# Tuning a minibinder against a bacterial transcriptional regulator

The target is a bacterial transcriptional regulator, or possibly one domain of it.

Target sequence: MKAIIEVKRRGSVFNPARKQIAEAGRGRTPDYRLSFESARTLFAELTPARLDLLNTLRGLGPSSVYALAKAAGRNYSNVHTDIARLTELGLVDRNEDDTVEVKFNAVEIRMALEQAA

Starting minibinder: SEEELEELFALAIYYGLYPNILNLLKERPNLTEEEELFRRFAKFLMKKYKIKFLIGPGKFKTIEEVKKIFREFLKEEEAKQ

The two are predicted to dock like this:
Amino acid sequence: MKAIIEVKRRGSVFNPARKQIAEAGRGRTPDYRLSFESARTLFAELTPARLDLLNTLRGLGPSSVYALAKAAGRNYSNVHTDIARLTELGLVDRNEDDTVEVKFNAVEIRMALEQAA
Amino acid sequence: SEEELEELFALAIYYGLYPNILNLLKERPNLTEEEELFRRFAKFLMKKYKIKFLIGPGKFKTIEEVKKIFREFLKEEEAKQ
């Protein structure tokens, strides 16, 4: 399963969900889609530090935020903030035992360019 | 229709798809009635059920459980008017 992160033109905010629901209804495990309406907003949320953190967490498996901060060589408070935001975006999963994990095996960032005139 | 919105919203919550919807709503200066309703429903869920969000099926066991919660939310919304 991948996380597909994309810049999308304006349209119904429900369109990505309708597509994923249709895929699930056919018995498929859809890739997770996270959409932004601009590259600026995308990279404001998905900074290099946050993207590196996802990769570190993927390598560790389910971990406490404290253990993750130690493994990442980063300040705990900053990692806690980054993990909270990544969890809100659907890129990090929080378990019942309060560990966090990344279930994706890849993150893809996509932006369709305009067609040449 | 109200039944179509109930189904869409419940499935979006059940499959853990609402974080993307909420992220898109953040960029909009003006929301439609349906978009605003979904935002309020998501906030209701986060407050009452302590739901942060999940990839894939959410913390709910069935889609019908989420539909019941949506109906509860609507009753509370009506009581505020």
């Amino acid at each position: 399963m991948k996380a597909i992160i994309e810049v999308k033109r304006r349209g119904s905010v429900f369109n990505p969900a309708r597509k994923q629901i249709a895929e699930a209804g056919r018995g498929r495990t859809p890739d997770y889609r996270l959409s932004f309406e601009s590259a600026r907003t995308l990279f404001a949320e998905l900074t290099p530090a946050r993207l590196d953190l996802l990769n570190t967490l993927r390598g560790l498996g389910p971990s406490s935020v404290y253990a993750l901060a130690k493994a990442a060589g980063r300040n705990y408070s900053n990692v806690h903030t980054d993990i909270a935001r990544l969890t809100e975006l659907g890129l990090v999963d929080r378990n019942e035992d309060d560990t966090v994990e990344v279930k994706f095996n890849a993150v893809e960032i996509r932006m369709a360019l305009e067609q040449a005139a | 229709s109200e039944e179509e919105l109930e189904e869409l919203f419940a499935l979006a919550i059940y499959y853990g798809l609402y974080p993307n919807i909420l992220n898109l709503l953040k960029e909009r200066p003006n929301l439609t009635e349906e978009e605003e309703l979904f935002r309020r429903f998501a906030k209701f869920l986060m407050k009452k059920y302590k739901i942060k969000f999940l990839i894939g099926p959410g913390k709910f066991k069935t889609i019908e459980e989420v539909k019941k919660i949506f109906r509860e939310f609507l009753k509370e919304e009506e009581a505020k008017q």

Every structure here is computed, and every effect comes from comparing predicted interfaces rather than from measurement.

## Helix 2 and nearby positions

Trial 1: What does E33→P do in the binder's helix 3, where the glutamate has no steady target contact?

Prediction: The substitution is harmless. Proline also stays off the target, and the design is unchanged going forward.

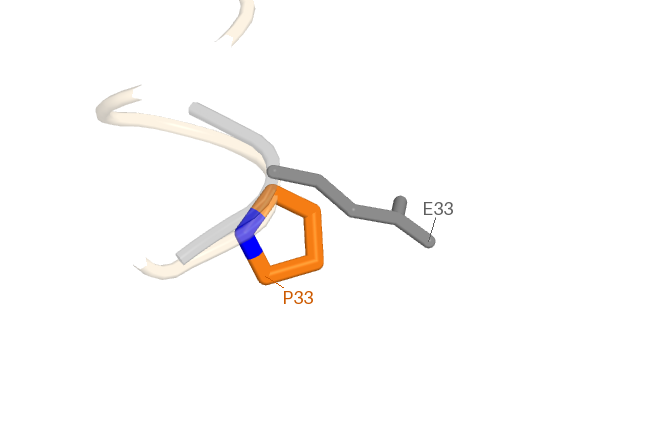
E33→P, with no target residue near enough to draw; close-ups show old side chains in gray, new ones in orange and target residues in blue. Only one of the repeated predictions is pictured each time, with dashes for its possible hydrogen bonds; a bond that most other predictions lack is treated as absent in the text.

Trial 2: The binder's I21 rests against target F14 and A17. How does I21→A fare?

Prediction: Binding weakens, and the binder cannot be placed reliably. Alanine is probably too small to cover this hydrophobic patch.

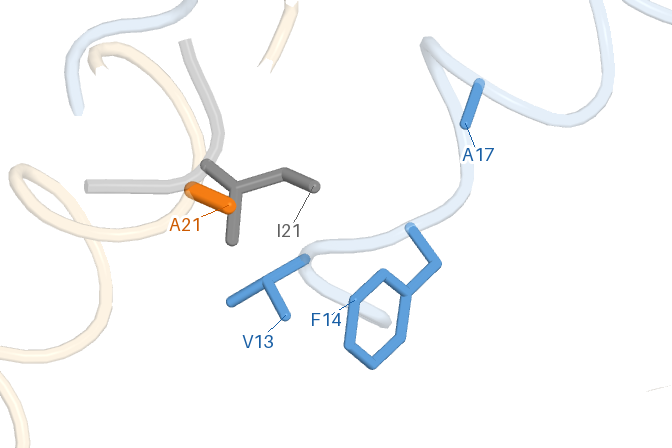
I21→A beside target V13, F14 and A17.

Trial 3: What about I55→L, at a binder loop residue lying against target G90?

Prediction: It is harmless, and is not adopted. Leucine only grazes target T87, V92 and D93, suggesting that isoleucine's exact shape matters little.

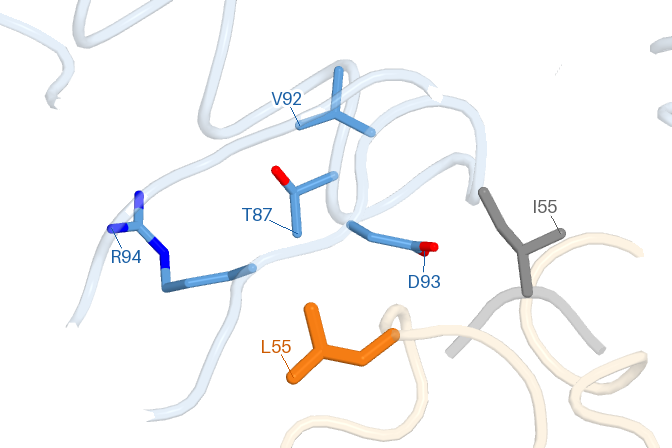
I55→L near target T87, V92, D93 and R94, with the old binder overlaid on the new pose.

Trial 4: Binder L25 contacts target V13. What follows from L25→E?

Prediction: The change impairs binding and leaves no dependable binding arrangement. A charged group is probably a poor partner for valine.

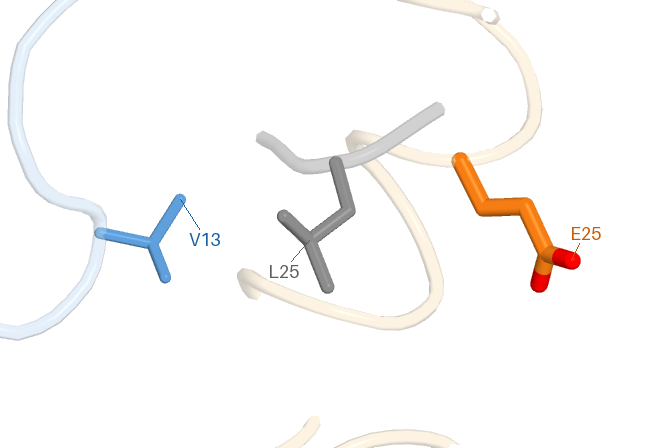
L25→E beside target V13.

Trial 5: Binder Y18 has no steady target contact, while I55 meets target G90. What does Y18→A/I55→K do?

Prediction: The pair is helpful and becomes the best design so far. K55 stays against target G90, hydrogen-bonds to its backbone and forms a salt bridge with target D93. Binder E27 also gains a hydrogen bond to target T41. A18 stays off the target, so lysine is the likelier cause, though neither substitution is tested alone.

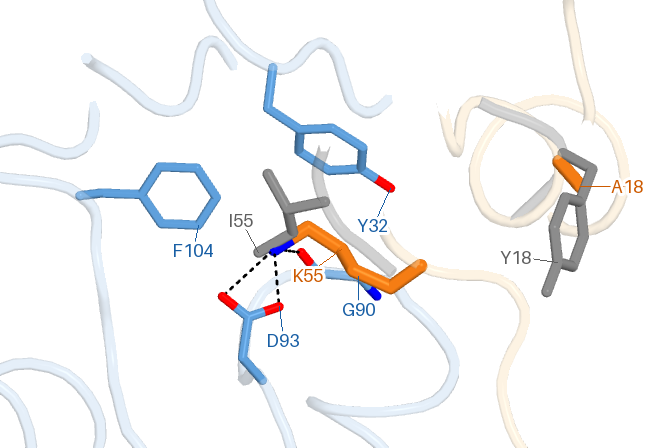
Y18→A/I55→K with target Y32, G90, D93 and F104, the old binder overlaid on the new pose.

## Around target V13 and F14

Trial 6: Binder A12 brushes target I21, and binder K26 sits near the similarly charged target R85. How does A12→L/K26→E fare?

Prediction: Binding weakens, so both are dropped. L12 reaches target F14 and I21, and E26 forms a salt bridge with R85, but binder L17 and I21 lose touch with target A17. Leucine's bulk may displace its neighbors, though the two effects cannot be separated.

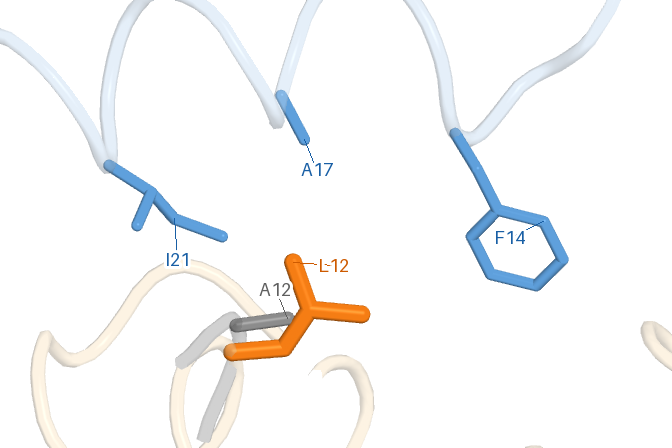
A12→L among target F14, A17 and I21.

Trial 7: Binder E35 lies against target V13 and F14, and binder F38 against F14. What comes of E35→H/F38→I?

Prediction: This is very harmful, and the binder's placement becomes uncertain. Reshaping both side chains probably spoils the fit around F14.

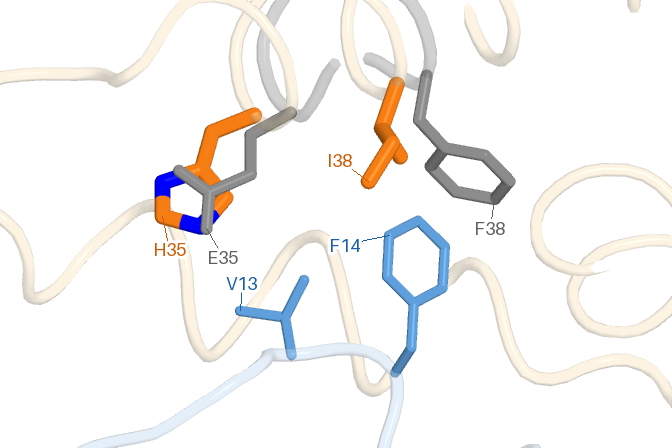
E35→H/F38→I beside target V13 and F14.

Trial 8: And E35→M alone, at that same contact with target V13 and F14?

Prediction: Binding is about the same, and glutamate stays. Methionine retains the V13 contact, which suggests that a long, flexible side chain matters more here than charge.

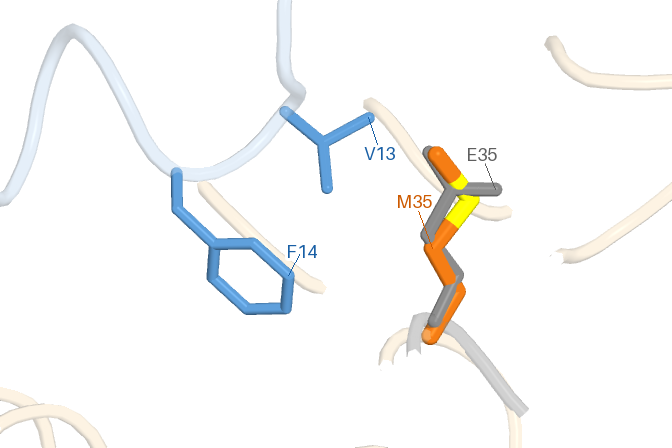
E35→M beside target V13 and F14.

Trial 9: Binder L24 touches target K8, V13, S35 and F36. What does L24→A do?

Prediction: It improves binding and is carried forward. Alanine contacts target R9 and V13, while binder F53 gains contact with target R94. The smaller side chain may let helix 2 settle more comfortably.

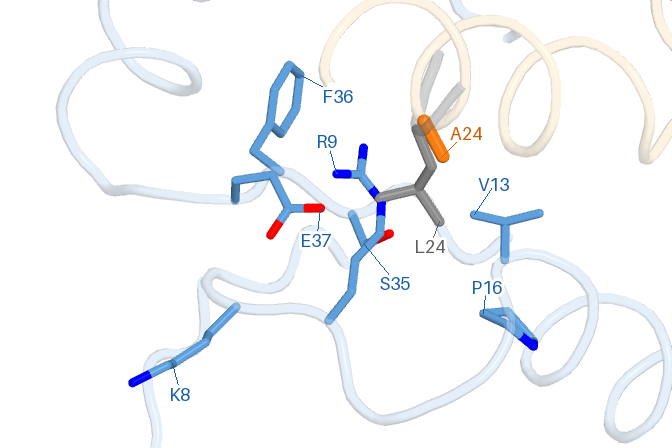
L24→A among target K8, R9, V13, P16, S35, F36 and E37.

## The end of helix 2 and its loop

Trial 10: How does P29→K fare, at a binder loop position without lasting target contact?

Prediction: The swap is harmless and is not kept. Lysine finds no steady partner either.

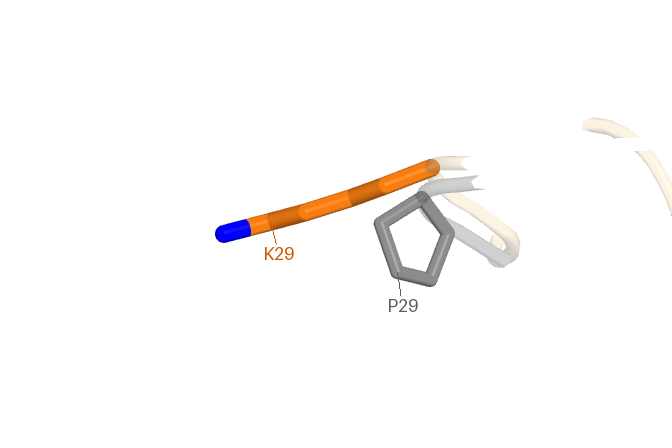
P29→K, with no target residue close enough to show.

Trial 11: Binder N23 touches target L34 and L89 and hydrogen-bonds to R85 and the S35 backbone. Binder R28 contacts target V13, bonds to the G11 backbone and pairs with E37. What about N23→F/R28→K?

Prediction: Together they impair binding and are discarded. F23 lies against target F36, E45, R85 and L89, while K28 merely grazes V13. The lost polar bonds at either position could explain the decline.

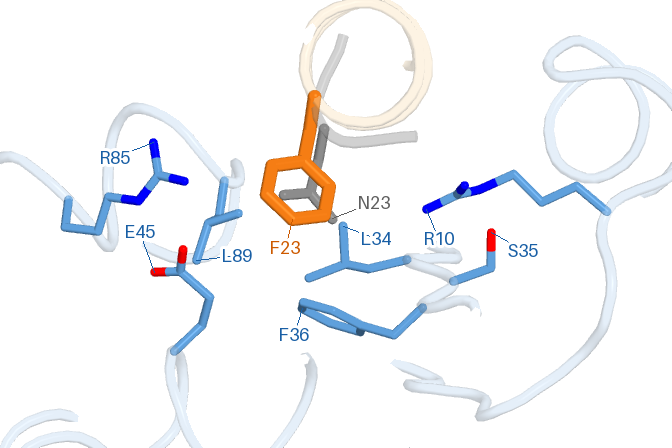
N23→F with target R10, L34, S35, F36, E45, R85 and L89.

Trial 12: Binder L25 meets target V13, and P57 has no steady partner. What does L25→Y/P57→V do?

Prediction: Binding is much weaker, and neither is kept. Y25 still touches V13 and V57 stays clear, but binder N23 loses its bond to the target S35 backbone. Tyrosine may be too bulky, or the loop may depend on proline's rigidity.

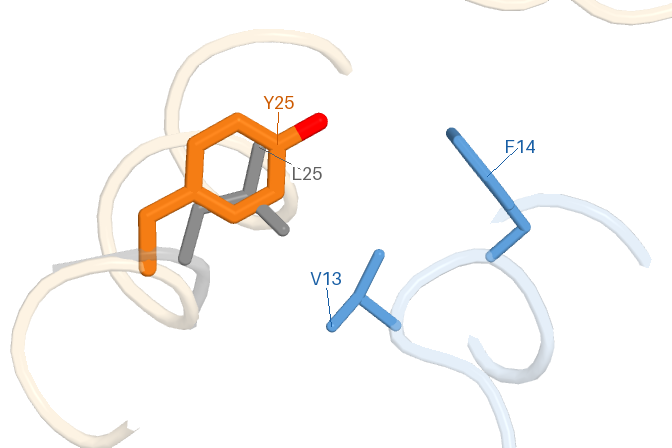
L25→Y beside target V13 and F14.

## Helix 1 and its neighbors

Trial 13: Binder L11 rests on target I21. What follows from L11→G?

Prediction: It strengthens binding and joins the best design so far. Glycine hardly reaches target I21, but binder Y15 now lies against it, and K55 regains its salt bridge with target D93. Removing leucine may make room for the tyrosine.

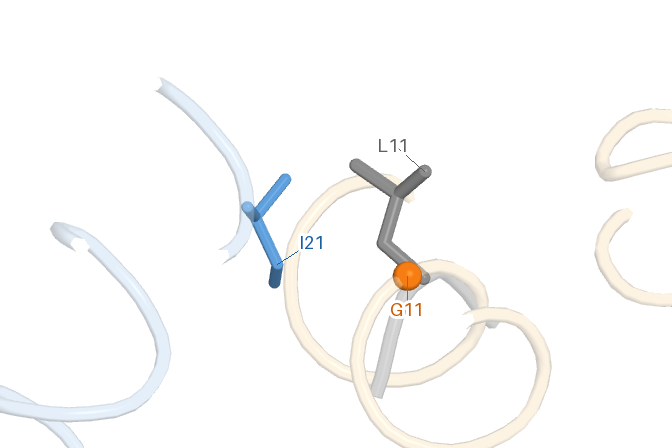
L11→G beside target I21.

Trial 14: What does E35→S do where binder glutamate spans target V13 and F14?

Prediction: It is very harmful and is dropped. Serine touches only F14, and binder K55 loses its bond to the target G90 backbone. Since methionine was tolerated, serine is probably too short to reach V13.

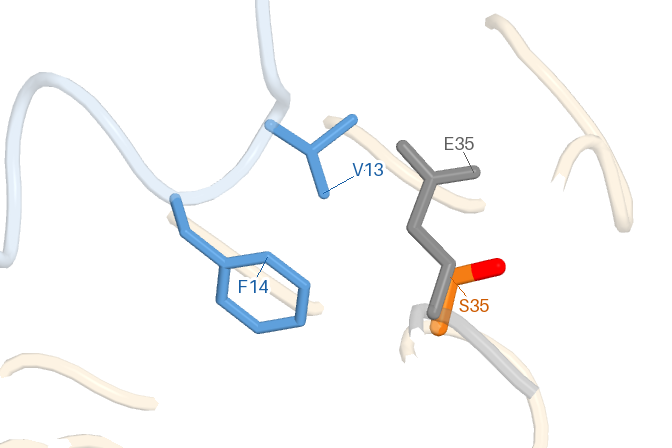
E35→S beside target V13 and F14.

Trial 15: Binder L8 contacts target F14 and R18. Binder R28 touches target V13, bonds to the R10 and G11 backbones and pairs with E37. How does L8→E/R28→K fare?

Prediction: The pair greatly impairs binding and is set aside. E8 forms a salt bridge with R18 but brings charge beside F14, while K28 loses arginine's polar bonds. Either could be responsible.

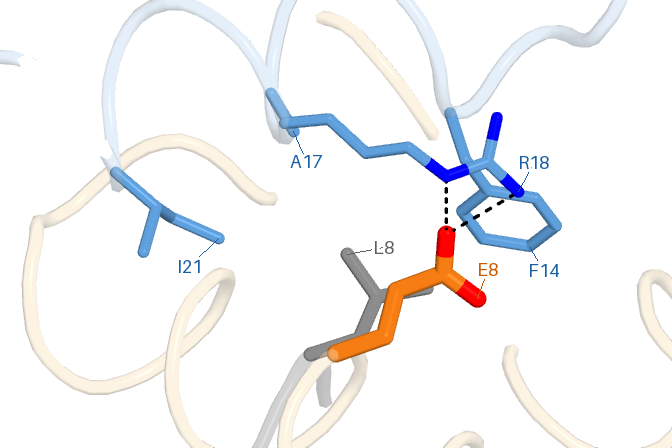
L8→E among target F14, A17, R18 and I21.

## Along helix 2 and across the interface

Trial 16: Binder P19 sits against target L89 and G90, and binder A24 against R10 and V13. What about P19→S/A24→Q?

Prediction: Binding weakens, so the best design so far stands. S19 trades its packing for a hydrogen bond to the target E88 backbone, and Q24 touches V13 and S35. Binder N20 loses its backbone bond to target Y32. Renewed bulk at 24 may hurt, as may losing proline.

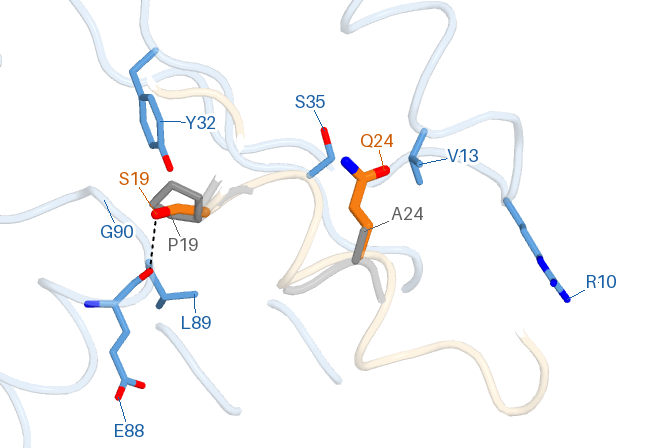
P19→S/A24→Q with target R10, V13, Y32, S35, E88, L89 and G90.

Trial 17: Binder L17 touches target A17, Q20 and I21. What does L17→N do?

Prediction: It greatly improves binding and is carried forward. Asparagine lies against target P16, A17 and Q20, and hydrogen-bonds to Q20 and the R33 backbone. Binder Y15 gains a backbone bond to Q20, although binder N20 and N23 give up some bonds to the target backbone. The amide probably satisfies polar groups that leucine could only cover.

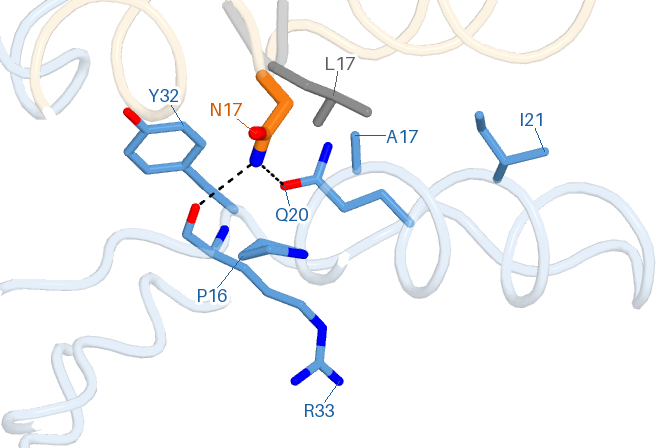
L17→N among target P16, A17, Q20, I21, Y32 and R33.

Trial 18: Binder E27 presses against target E37, another negative charge. How does E27→M fare?

Prediction: The substitution is harmless and is not adopted. Methionine removes the like-charge pairing but makes little contact with E37, so the effects may cancel.

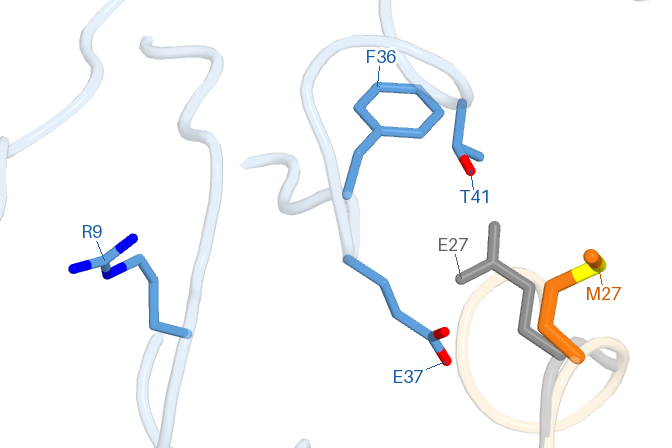
E27→M near target R9, F36, E37 and T41.

Trial 19: Binder G11 skims target I21, and binder P57 grazes target D93, N95 and K103. What comes of G11→A/P57→K?

Prediction: Binding is far weaker, and both are discarded. The binder shifts, with A11 against target I21 and K57 just reaching M1 and D93. Binder Y15 loses target I21 and A24, along with its backbone bond to Q20. Alanine may crowd the tyrosine, or losing proline may reshape the loop.

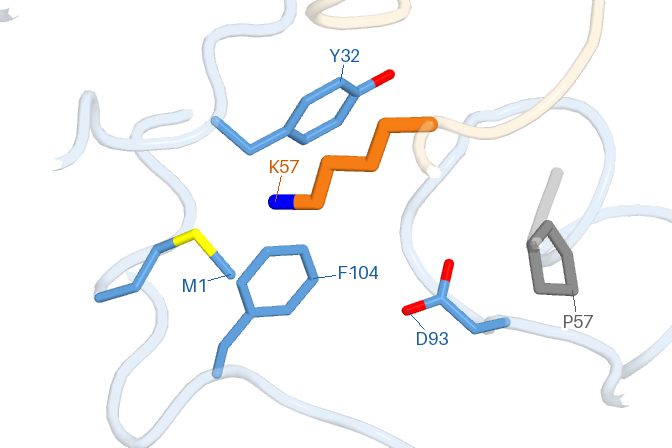
P57→K near target M1, Y32, D93 and F104, with the old binder overlaid on the new pose.

## What this target wants

The best design overall comes from trial 17. It carries L11→G/L17→N/Y18→A/L24→A/I55→K and is predicted to bind far better than the starting design.

Final minibinder: SEEELEELFAGAIYYGNAPNILNALKERPNLTEEEELFRRFAKFLMKKYKIKFLKGPGKFKTIEEVKKIFREFLKEEEAKQ

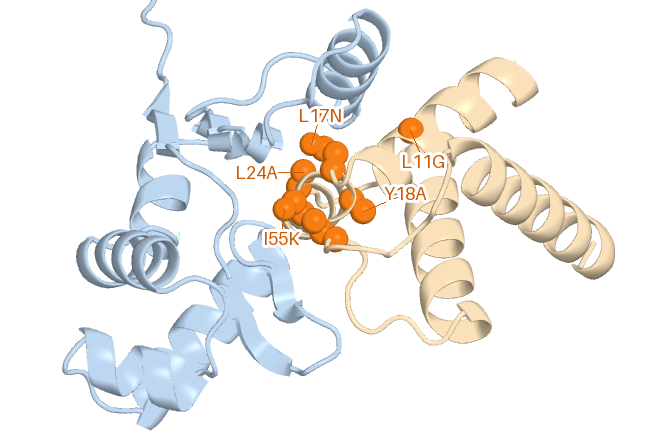
The final complex, with the target in pale blue, the binder in pale orange and side chains that differ from the start as orange spheres.

The predictions favor hydrophobic cover for target V13 and F14, supplied by binder L8, F9, I21, L25 and F38. Position 35 suits a long side chain such as glutamate or methionine. Small residues do better at binder 24 and 11, the latter apparently leaving Y15 room against target I21.

Polar partners are favored nearby. Binder N17 bonds to target Q20 and R33, N20 to Y32 and S35, and N23 to R85. Binder K55, introduced together with A18, engages target G90 and D93.

The predictions argue against alanine at binder 21, glutamate at 25 and serine at 35. Replacing P57 or R28 deserves caution, although those substitutions are only tried in pairs. A new salt bridge is no guarantee either, since the designs with E8 or E26 each gain one and still have weaker predicted binding.